The target is a type 1 glutamine amidotransferase domain-containing protein from Actinomycetota.

Target sequence: MTQVLFVISAADRWTLDDGTVHPSGYWAEEVAVPHRIFSEAGWEITVATPGGKAPTLDRLSLGVAGGMPGKRREVKAYLDSIESTLAHPAALDSVDANEFDLVFYPGGHGPMEDLAYDATSGALLAERLASGKPLALLCHAPAAILAATRADGTSPFAGYRMTGLSNREELLNRFAKKAPWLLEDRLKDAGVEYSKGLIPLRPHVVVDRNLYTGQNPQSSKDLASRLLADVGSSASDGPLGVH

Starting minibinder sequence: MTKLEKDVDKAKKRARKLIKDPLNASEDEIHDAFIRFLNIASEPGLTDKQERKVLKAGIRLFEEFMIKKKKELAQ

The predicted pose of the binder on its target:
Amino acid sequence: MTQVLFVISAADRWTLDDGTVHPSGYWAEEVAVPHRIFSEAGWEITVATPGGKAPTLDRLSLGVAGGMPGKRREVKAYLDSIESTLAHPAALDSVDANEFDLVFYPGGHGPMEDLAYDATSGALLAERLASGKPLALLCHAPAAILAATRADGTSPFAGYRMTGLSNREELLNRFAKKAPWLLEDRLKDAGVEYSKGLIPLRPHVVVDRNLYTGQNPQSSKDLASRLLADVGSSASDGPLGVH
Amino acid sequence: MTKLEKDVDKAKKRARKLIKDPLNASEDEIHDAFIRFLNIASEPGLTDKQERKVLKAGIRLFEEFMIKKKKELAQ
């Protein structure tokens, strides 16, 4: 049975440059859509957070910013159906990432607040990347790689192709003018080969070696579907029908 | 015209103004023009069909703006 680790931010806010606090957390679609896709495939999912604290839903992600009304209702209904799992996450420092076939980091602004500075997550990410086993990050979750640093101060992610929420997409939010930093800029500074789609707010998935990234909430389905195909068929039984 | 139709029409006109001259649109102008569609879609009493129509209109015009901006930047 395929084992997936969801690493979700425990933050309930994003602290802006002037010290103001924007309520935040995980983005509903980015947890619900991948979780549903993997669960319906019979995969077993473990949720972990820094300190084992229950993650906070960003309420904006169930409003119009979260997509079409039918989609938002389906996402909310699904999150309600897994509420007990989300309410009792494992402590991140109590899990062994090597026991999982996939490590998946969903986004929302929470990762910008906690995971970007979390030493436990940073060590996990560095070890996971080096292991060659599948690692996926979605939207703002790539901020978490900023906590991953080699002994010489360089990023183990330097030279990997990846995406994350673009500057254009971030700056569509009025409060983001006061962002302490922008994700796209920090990823480039870390030495990644950052890629974004031609049109903001459309699906964009980048795969380089074992690193899978999705640009925005709209990429949730495409990223999860790609992971389902690659991880679900990476067993010794053979290829995805490509020769 | 209904209030919803009038509000959407005004939002479309604002967005089309930016599309005519995309290189001179500031980040604030872009934000204000396209957030209007989200605000309209959030109004109480809309049916799912009405909300979907408003959101689709905003998305289509935003995509049109970005395509035209990229074309003009390439020149």

All structures and binding effects described here are computed predictions, and none has been measured in a laboratory.

## Candidate 1

The substitutions p.Glu63Gln and p.Met66Phe both lie in the binder's third helix. Glu63 touches the target's Ile199 and forms a salt bridge with its Arg202, while Met66 rests against target Pro200.

The pair greatly improves predicted affinity and is carried forward. Gln63 keeps the Ile199 contact and trades the salt bridge for a hydrogen bond to the Pro200 backbone. Phe66 meets both Pro200 and target Arg168. An aromatic ring plausibly suits those surfaces, but neither substitution can take the credit alone.

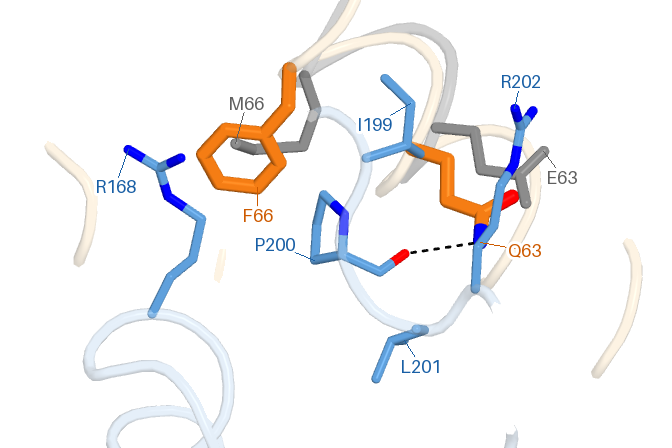
The p.Glu63Gln and p.Met66Phe sites, with old side chains gray, new ones orange, and target residues, including Arg168, Pro200 and Arg202, blue. Only one of the repeated predictions is pictured each time, with dashes for its possible hydrogen bonds; the text follows the consensus of the predictions, so the two can differ.

## Candidate 2

Here p.Phe34Asp in helix 2 joins p.Phe62Met in helix 3. Both phenylalanines touch the target's Leu172, and Phe62 also reaches its Pro200 and Leu201.

The predicted consequence for complex formation is a large loss against the best design so far. No reliable bound arrangement emerges. Removing both rings and placing a charge beside a nonpolar patch probably undermines the fit.

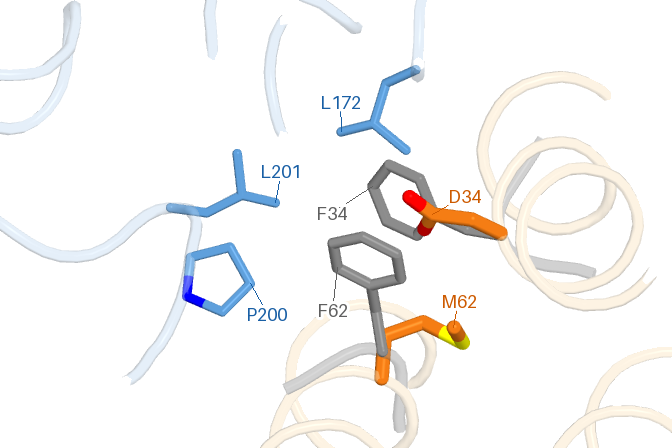
Substitutions p.Phe34Asp and p.Phe62Met, overlaid on the earlier design's pose beside target Leu172, Pro200 and Leu201.

## Candidate 3

In helix 2, p.Asp28Phe replaces an aspartate that forms a salt bridge with the target's Lys177.

Once it is introduced, the design is predicted to bind about as tightly as before, and Asp28 stays. Phe28 lies against Lys177, while binder Asp32 loses its salt bridge to target Arg174. Contact between the ring and the lysine may offset the lost charge pairing.

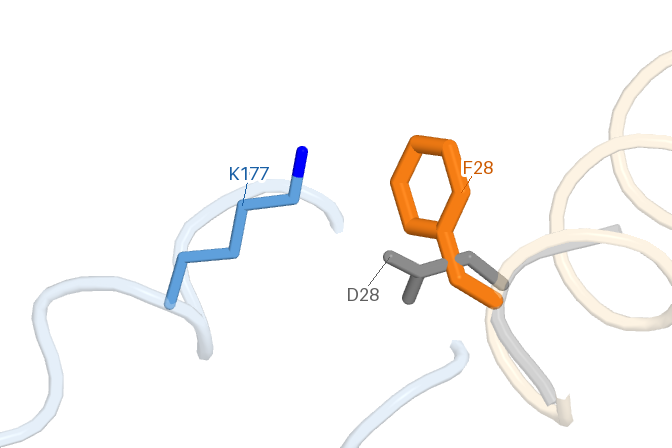
The p.Asp28Phe site with target Lys177.

## Candidate 4

This candidate combines p.Asp32Asn in helix 2 with p.Asp48Ile in helix 3. Asp32 pairs with the target's Arg174, while Asp48 pairs with its Arg73 and touches its Pro69.

Together they weaken predicted affinity. Asn32 finds no steady partner, and Ile48 keeps only the Pro69 contact. Losing acidic partners for the arginines is the likely cost, though each substitution's share is unknown.

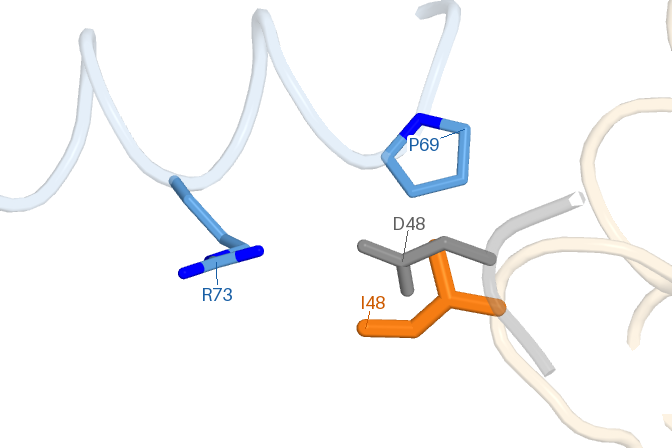
The p.Asp48Ile site with target Pro69 and Arg73.

## Candidate 5

With p.Gln63Trp, a bulky ring replaces the glutamine that touches target Ile199 and hydrogen-bonds to the backbone of target Pro200.

For complex formation, the computed result is a large loss. Trp63 keeps both interactions and also reaches target Arg202, but binder Phe34 and Ile35 lose contact with target Leu172 and Arg174, respectively. The ring may fit locally only by shifting how helix 2 sits.

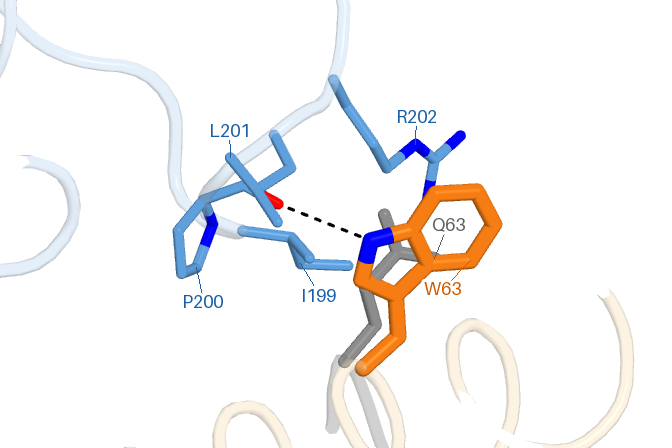
The p.Gln63Trp site with target Ile199 through Arg202.

## Candidate 6

The substitution p.Phe34Pro changes a helix 2 residue that leans on the target's Leu172.

With proline in place, the design becomes a weaker binder in the prediction. Pro34 still touches Leu172, so the contacts alone do not explain this. Proline offers less surface and lacks the backbone amide hydrogen that a helix uses, and either could matter.

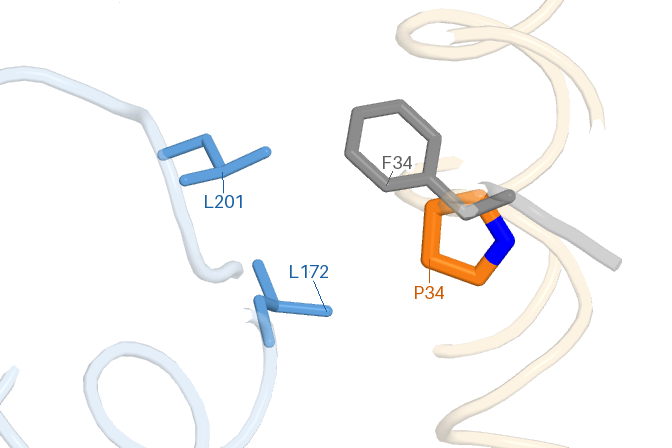
The p.Phe34Pro site with target Leu172 and Leu201.

## Candidate 7

Next, p.Gln63Lys puts a positive charge where the binder's glutamine meets Ile199 and the Pro200 backbone of the target.

This sharply weakens predicted affinity. The binder cannot be placed on the target with confidence, so there are no new contacts to read. Repulsion from nearby target Arg202 is a reasonable guess.

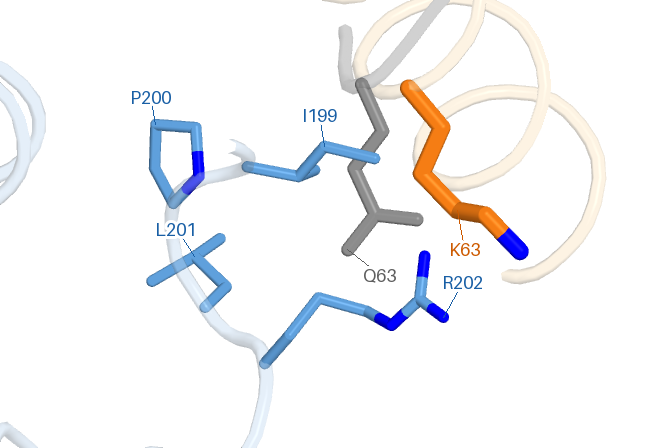
The p.Gln63Lys site with target Ile199 through Arg202.

## Candidate 8

Here p.Leu38Val in helix 2 accompanies p.Lys56Leu in helix 3. Leu38 contacts the target's Val64, and Lys56 lies along its Met68.

The modelled effect on complex formation is a loss. Leu56 still meets Met68, but Val38 only grazes Val64. Valine's shorter reach and lower helix propensity may be responsible, although a cost from replacing the lysine cannot be excluded.

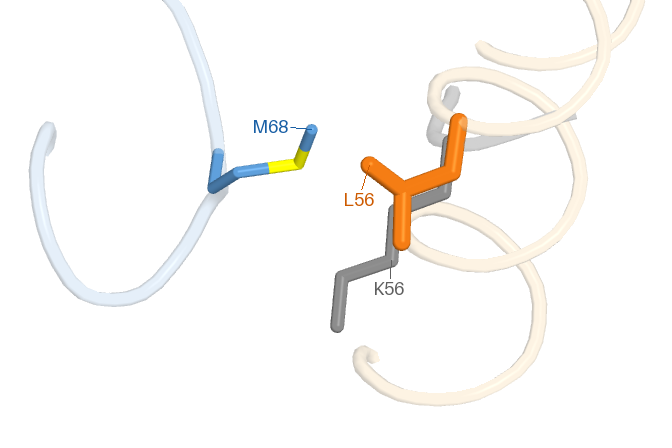
The p.Lys56Leu site with target Met68.

## Candidate 9

In helix 2, p.Ser42Asp replaces a serine that hardly reaches the target's Val64.

Once aspartate is introduced, the design becomes a tighter predicted binder and the best design so far. Asp42 makes fuller contact with Val64, while binder Leu38 loses its own, and binder His31 gains a hydrogen bond to the backbone of target Arg168. An added negative charge may also suit this arginine-rich site.

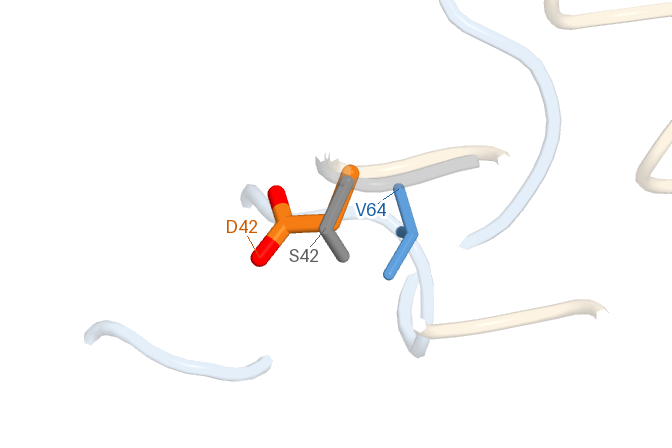
The p.Ser42Asp site with target Val64.

## Candidate 10

The substitution p.Glu51Trp alters a helix 3 glutamate that touches the target's Pro69 and forms a salt bridge with its Arg72.

It greatly weakens computed affinity, and no dependable model of the complex results. Tryptophan cannot supply the charge pairing, and its bulk may crowd this part of the target.

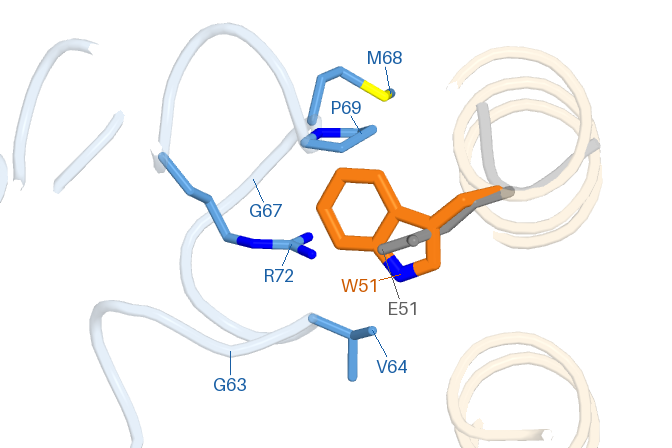
Substitution p.Glu51Trp, overlaid on the earlier design's pose near target Val64, Met68, Pro69 and Arg72.

## Candidate 11

Now p.Gln63Lys is made in the design carrying Asp42. The glutamine again touches target Ile199 and bonds to the backbone of target Pro200.

The expected consequence for complex formation is a large loss. Lys63 keeps the Ile199 contact but loses the hydrogen bond and sits close to target Arg202, which supports charge repulsion as an explanation. Binder Phe34 also parts from target Leu172.

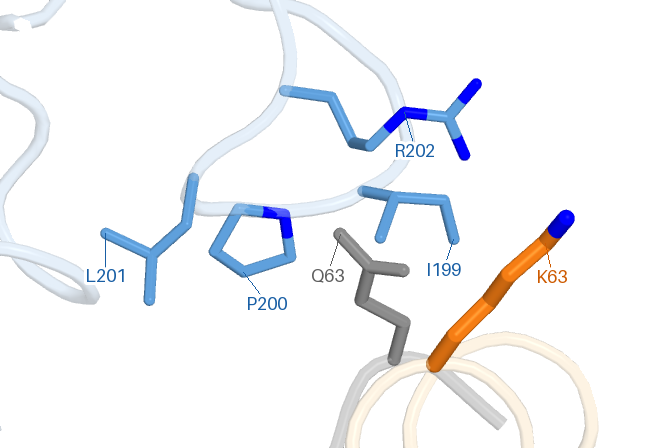
The p.Gln63Lys site with target Ile199, Pro200, Leu201 and Arg202.

## Candidate 12

The pair p.Phe62Trp and p.Phe66Tyr enlarges neighboring rings on helix 3. Phe62 sits against the target's Leu172, Pro200 and Leu201, and Phe66 against its Arg168 and Pro200.

With both introduced, the design is predicted to be a far weaker binder. Trp62 keeps the old partners and adds Arg168, but Tyr66 loses Pro200, and binder Glu27 loses its salt bridge to Arg168. The patch may not accommodate both larger, more polar rings at once.

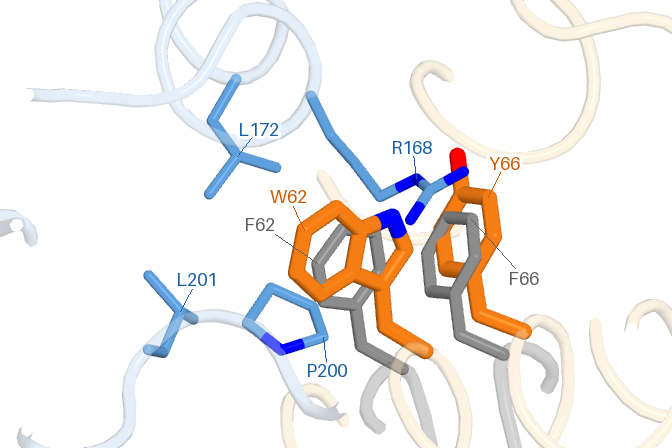
The p.Phe62Trp and p.Phe66Tyr sites with target Arg168, Leu172, Pro200 and Leu201.

## Candidate 13

Late in helix 3, p.Lys70Asp reverses the charge of a residue that touches the target's Leu198.

It improves predicted affinity and is carried forward. Asp70 forms a salt bridge with target Arg168, replacing binder Glu27 in that role, while Glu27 and binder Ile30 settle against target Leu171. Swapping a positive charge for a negative one near the arginine probably explains the gain.

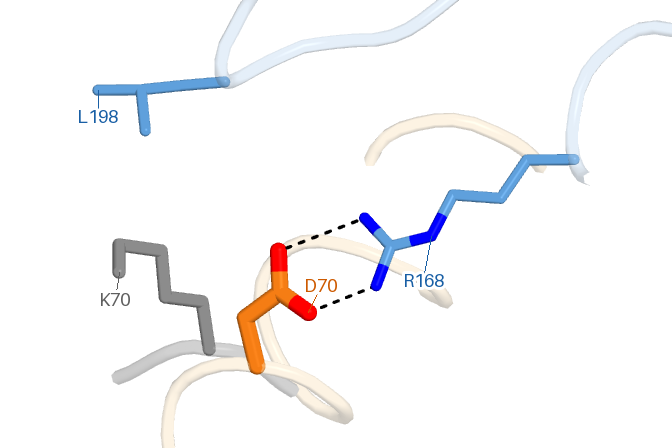
The p.Lys70Asp site with target Arg168 and Leu198.

## Candidate 14

With p.Leu38Met, a longer, more flexible side chain replaces the helix 2 leucine that contacts target Val64.

The computed effect on complex formation is essentially no difference, so Leu38 stays. Met38 reaches the target's Ala65 and Leu172 as well as Val64, but binder Ala41 loses its Val64 contact. These changes may simply cancel.

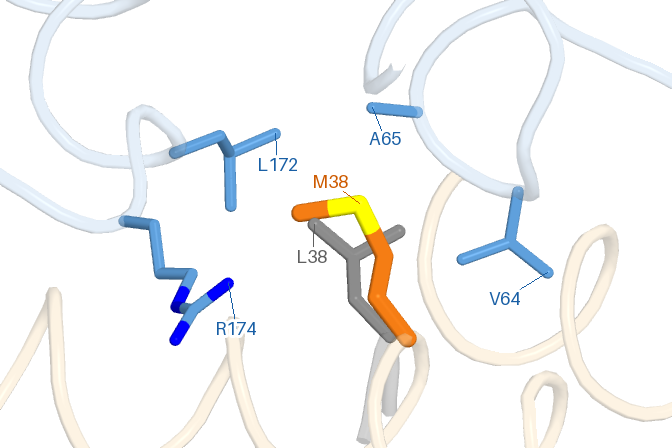
The p.Leu38Met site with target Val64, Ala65, Leu172 and Arg174.

## Candidate 15

This candidate couples p.Gln63Lys with p.Phe66Ile. Gln63 touches the target's Ile199 and Pro200, bonding to the latter's backbone, and Phe66 contacts its Arg168 and Pro200.

Once both are introduced, the design is expected to bind more weakly. Ile66 keeps the same partners, while Lys63 loses the hydrogen bond and lies against target Arg202. Like charges are again a plausible cause, though isoleucine's contribution is not isolated.

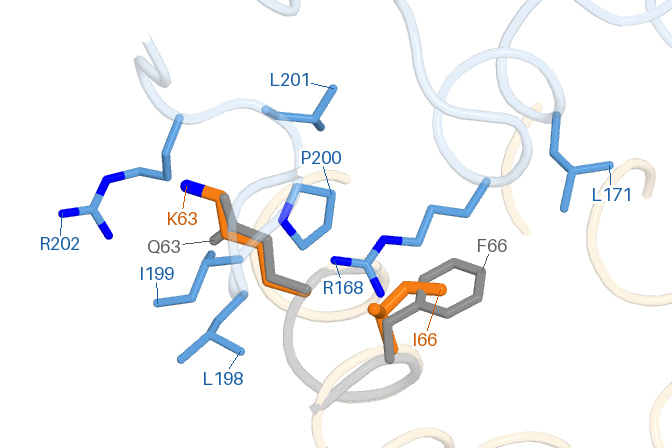
The p.Gln63Lys and p.Phe66Ile sites with target residues including Arg168, Ile199, Pro200 and Arg202.

## Candidate 16

Here p.Lys56Leu comes with p.Phe66Asp, both in helix 3. Lys56 rests on the target's Met68, and Phe66 on its Arg168 and Pro200.

The combination greatly weakens predicted affinity, leaving the binding geometry uncertain. Aspartate might seem a natural partner for Arg168, but it probably cannot replace the ring's cover of Pro200. Leu56 may contribute too.

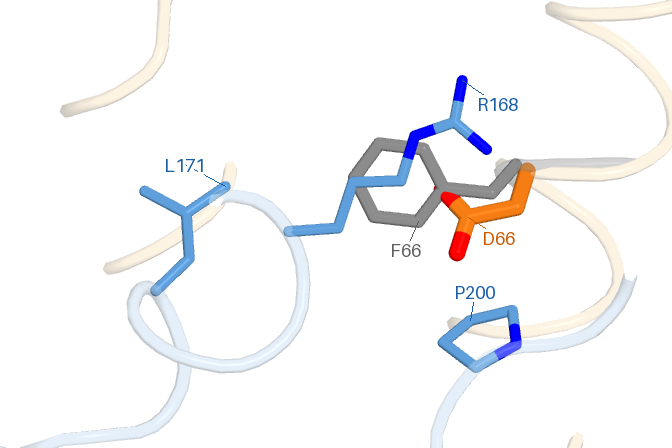
Substitution p.Phe66Asp, overlaid on the earlier design's pose beside target Arg168, Leu171 and Pro200.

## Candidate 17

The substitutions p.Ile35Gly and p.Gln63Asp affect helices 2 and 3. Ile35 contacts the target's Leu172 and Arg174, while Gln63 meets its Ile199 and hydrogen-bonds to its Pro200 backbone.

The predicted consequence for complex formation is a large loss. Gly35 has no lasting target contact, and Asp63 gains a salt bridge to target Arg202 but loses Pro200. That bridge apparently cannot make up for the lost packing and hydrogen bond, and glycine may also loosen helix 2.

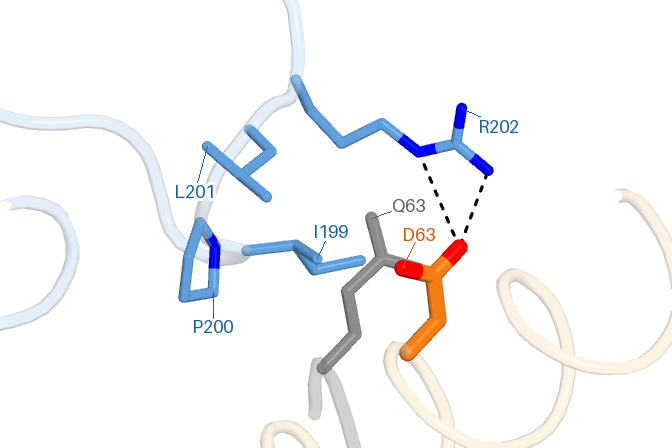
The p.Gln63Asp site with target Ile199 through Arg202.

## Candidate 18

This candidate pairs p.Asp28Asn in helix 2 with p.Lys56Arg in helix 3. Asp28 now touches target Lys177 without a salt bridge, and Lys56 contacts target Met68.

With both in place, predicted binding is neither appreciably tighter nor weaker, and neither is kept. Asn28 still meets Lys177, while Arg56 only brushes Met68. Both substitutions are conservative, and these positions seem to tolerate them.

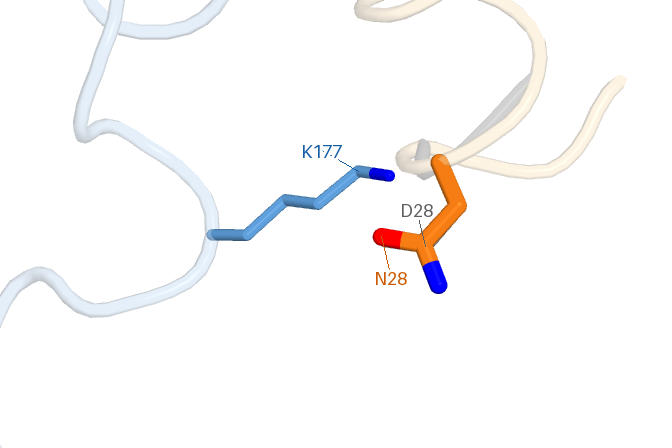
The p.Asp28Asn site with target Lys177.

## What the predictions favor

The best design overall is candidate 13, which carries p.Ser42Asp, p.Glu63Gln, p.Met66Phe and p.Lys70Asp. It ranks far above the starting design in predicted binding, and its interface is modelled with confidence.

Final sequence: MTKLEKDVDKAKKRARKLIKDPLNASEDEIHDAFIRFLNIADEPGLTDKQERKVLKAGIRLFQEFFIKKDKELAQ

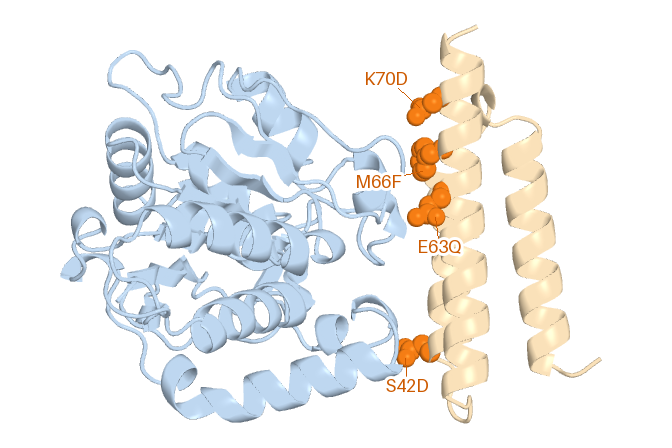
The whole final complex, with the target pale blue, the binder pale orange, and side chains that differ from the start as orange spheres.

The predictions favor a nonpolar center, with binder Phe62 and Phe66 covering the target's Leu172, Pro200, Leu201 and Arg168, and with Phe34 and Ile35 retained in helix 2. Much of that evidence comes from paired substitutions, so individual contributions remain uncertain. At binder position 63 they favor glutamine, which is neutral, moderate in size and able to bond to the target's Pro200 backbone.

Around this center, they favor acidic binder residues facing the target's basic ones. In the final model, binder Asp32, Asp42, Asp48, Glu51 and Asp70 pair with target Lys177, Arg174, Arg73, Arg72 and Arg168, respectively. Binder position 28 is permissive, and position 38 accepts leucine or methionine.

The changes to avoid in the binder, by these predictions, are lysine or tryptophan at 63, tryptophan at 51, and removing the acids at 32 and 48 together. Variants that put proline or glycine in helix 2, replace Phe34 or Phe66 with aspartate, or enlarge both central rings are also expected to bind less well.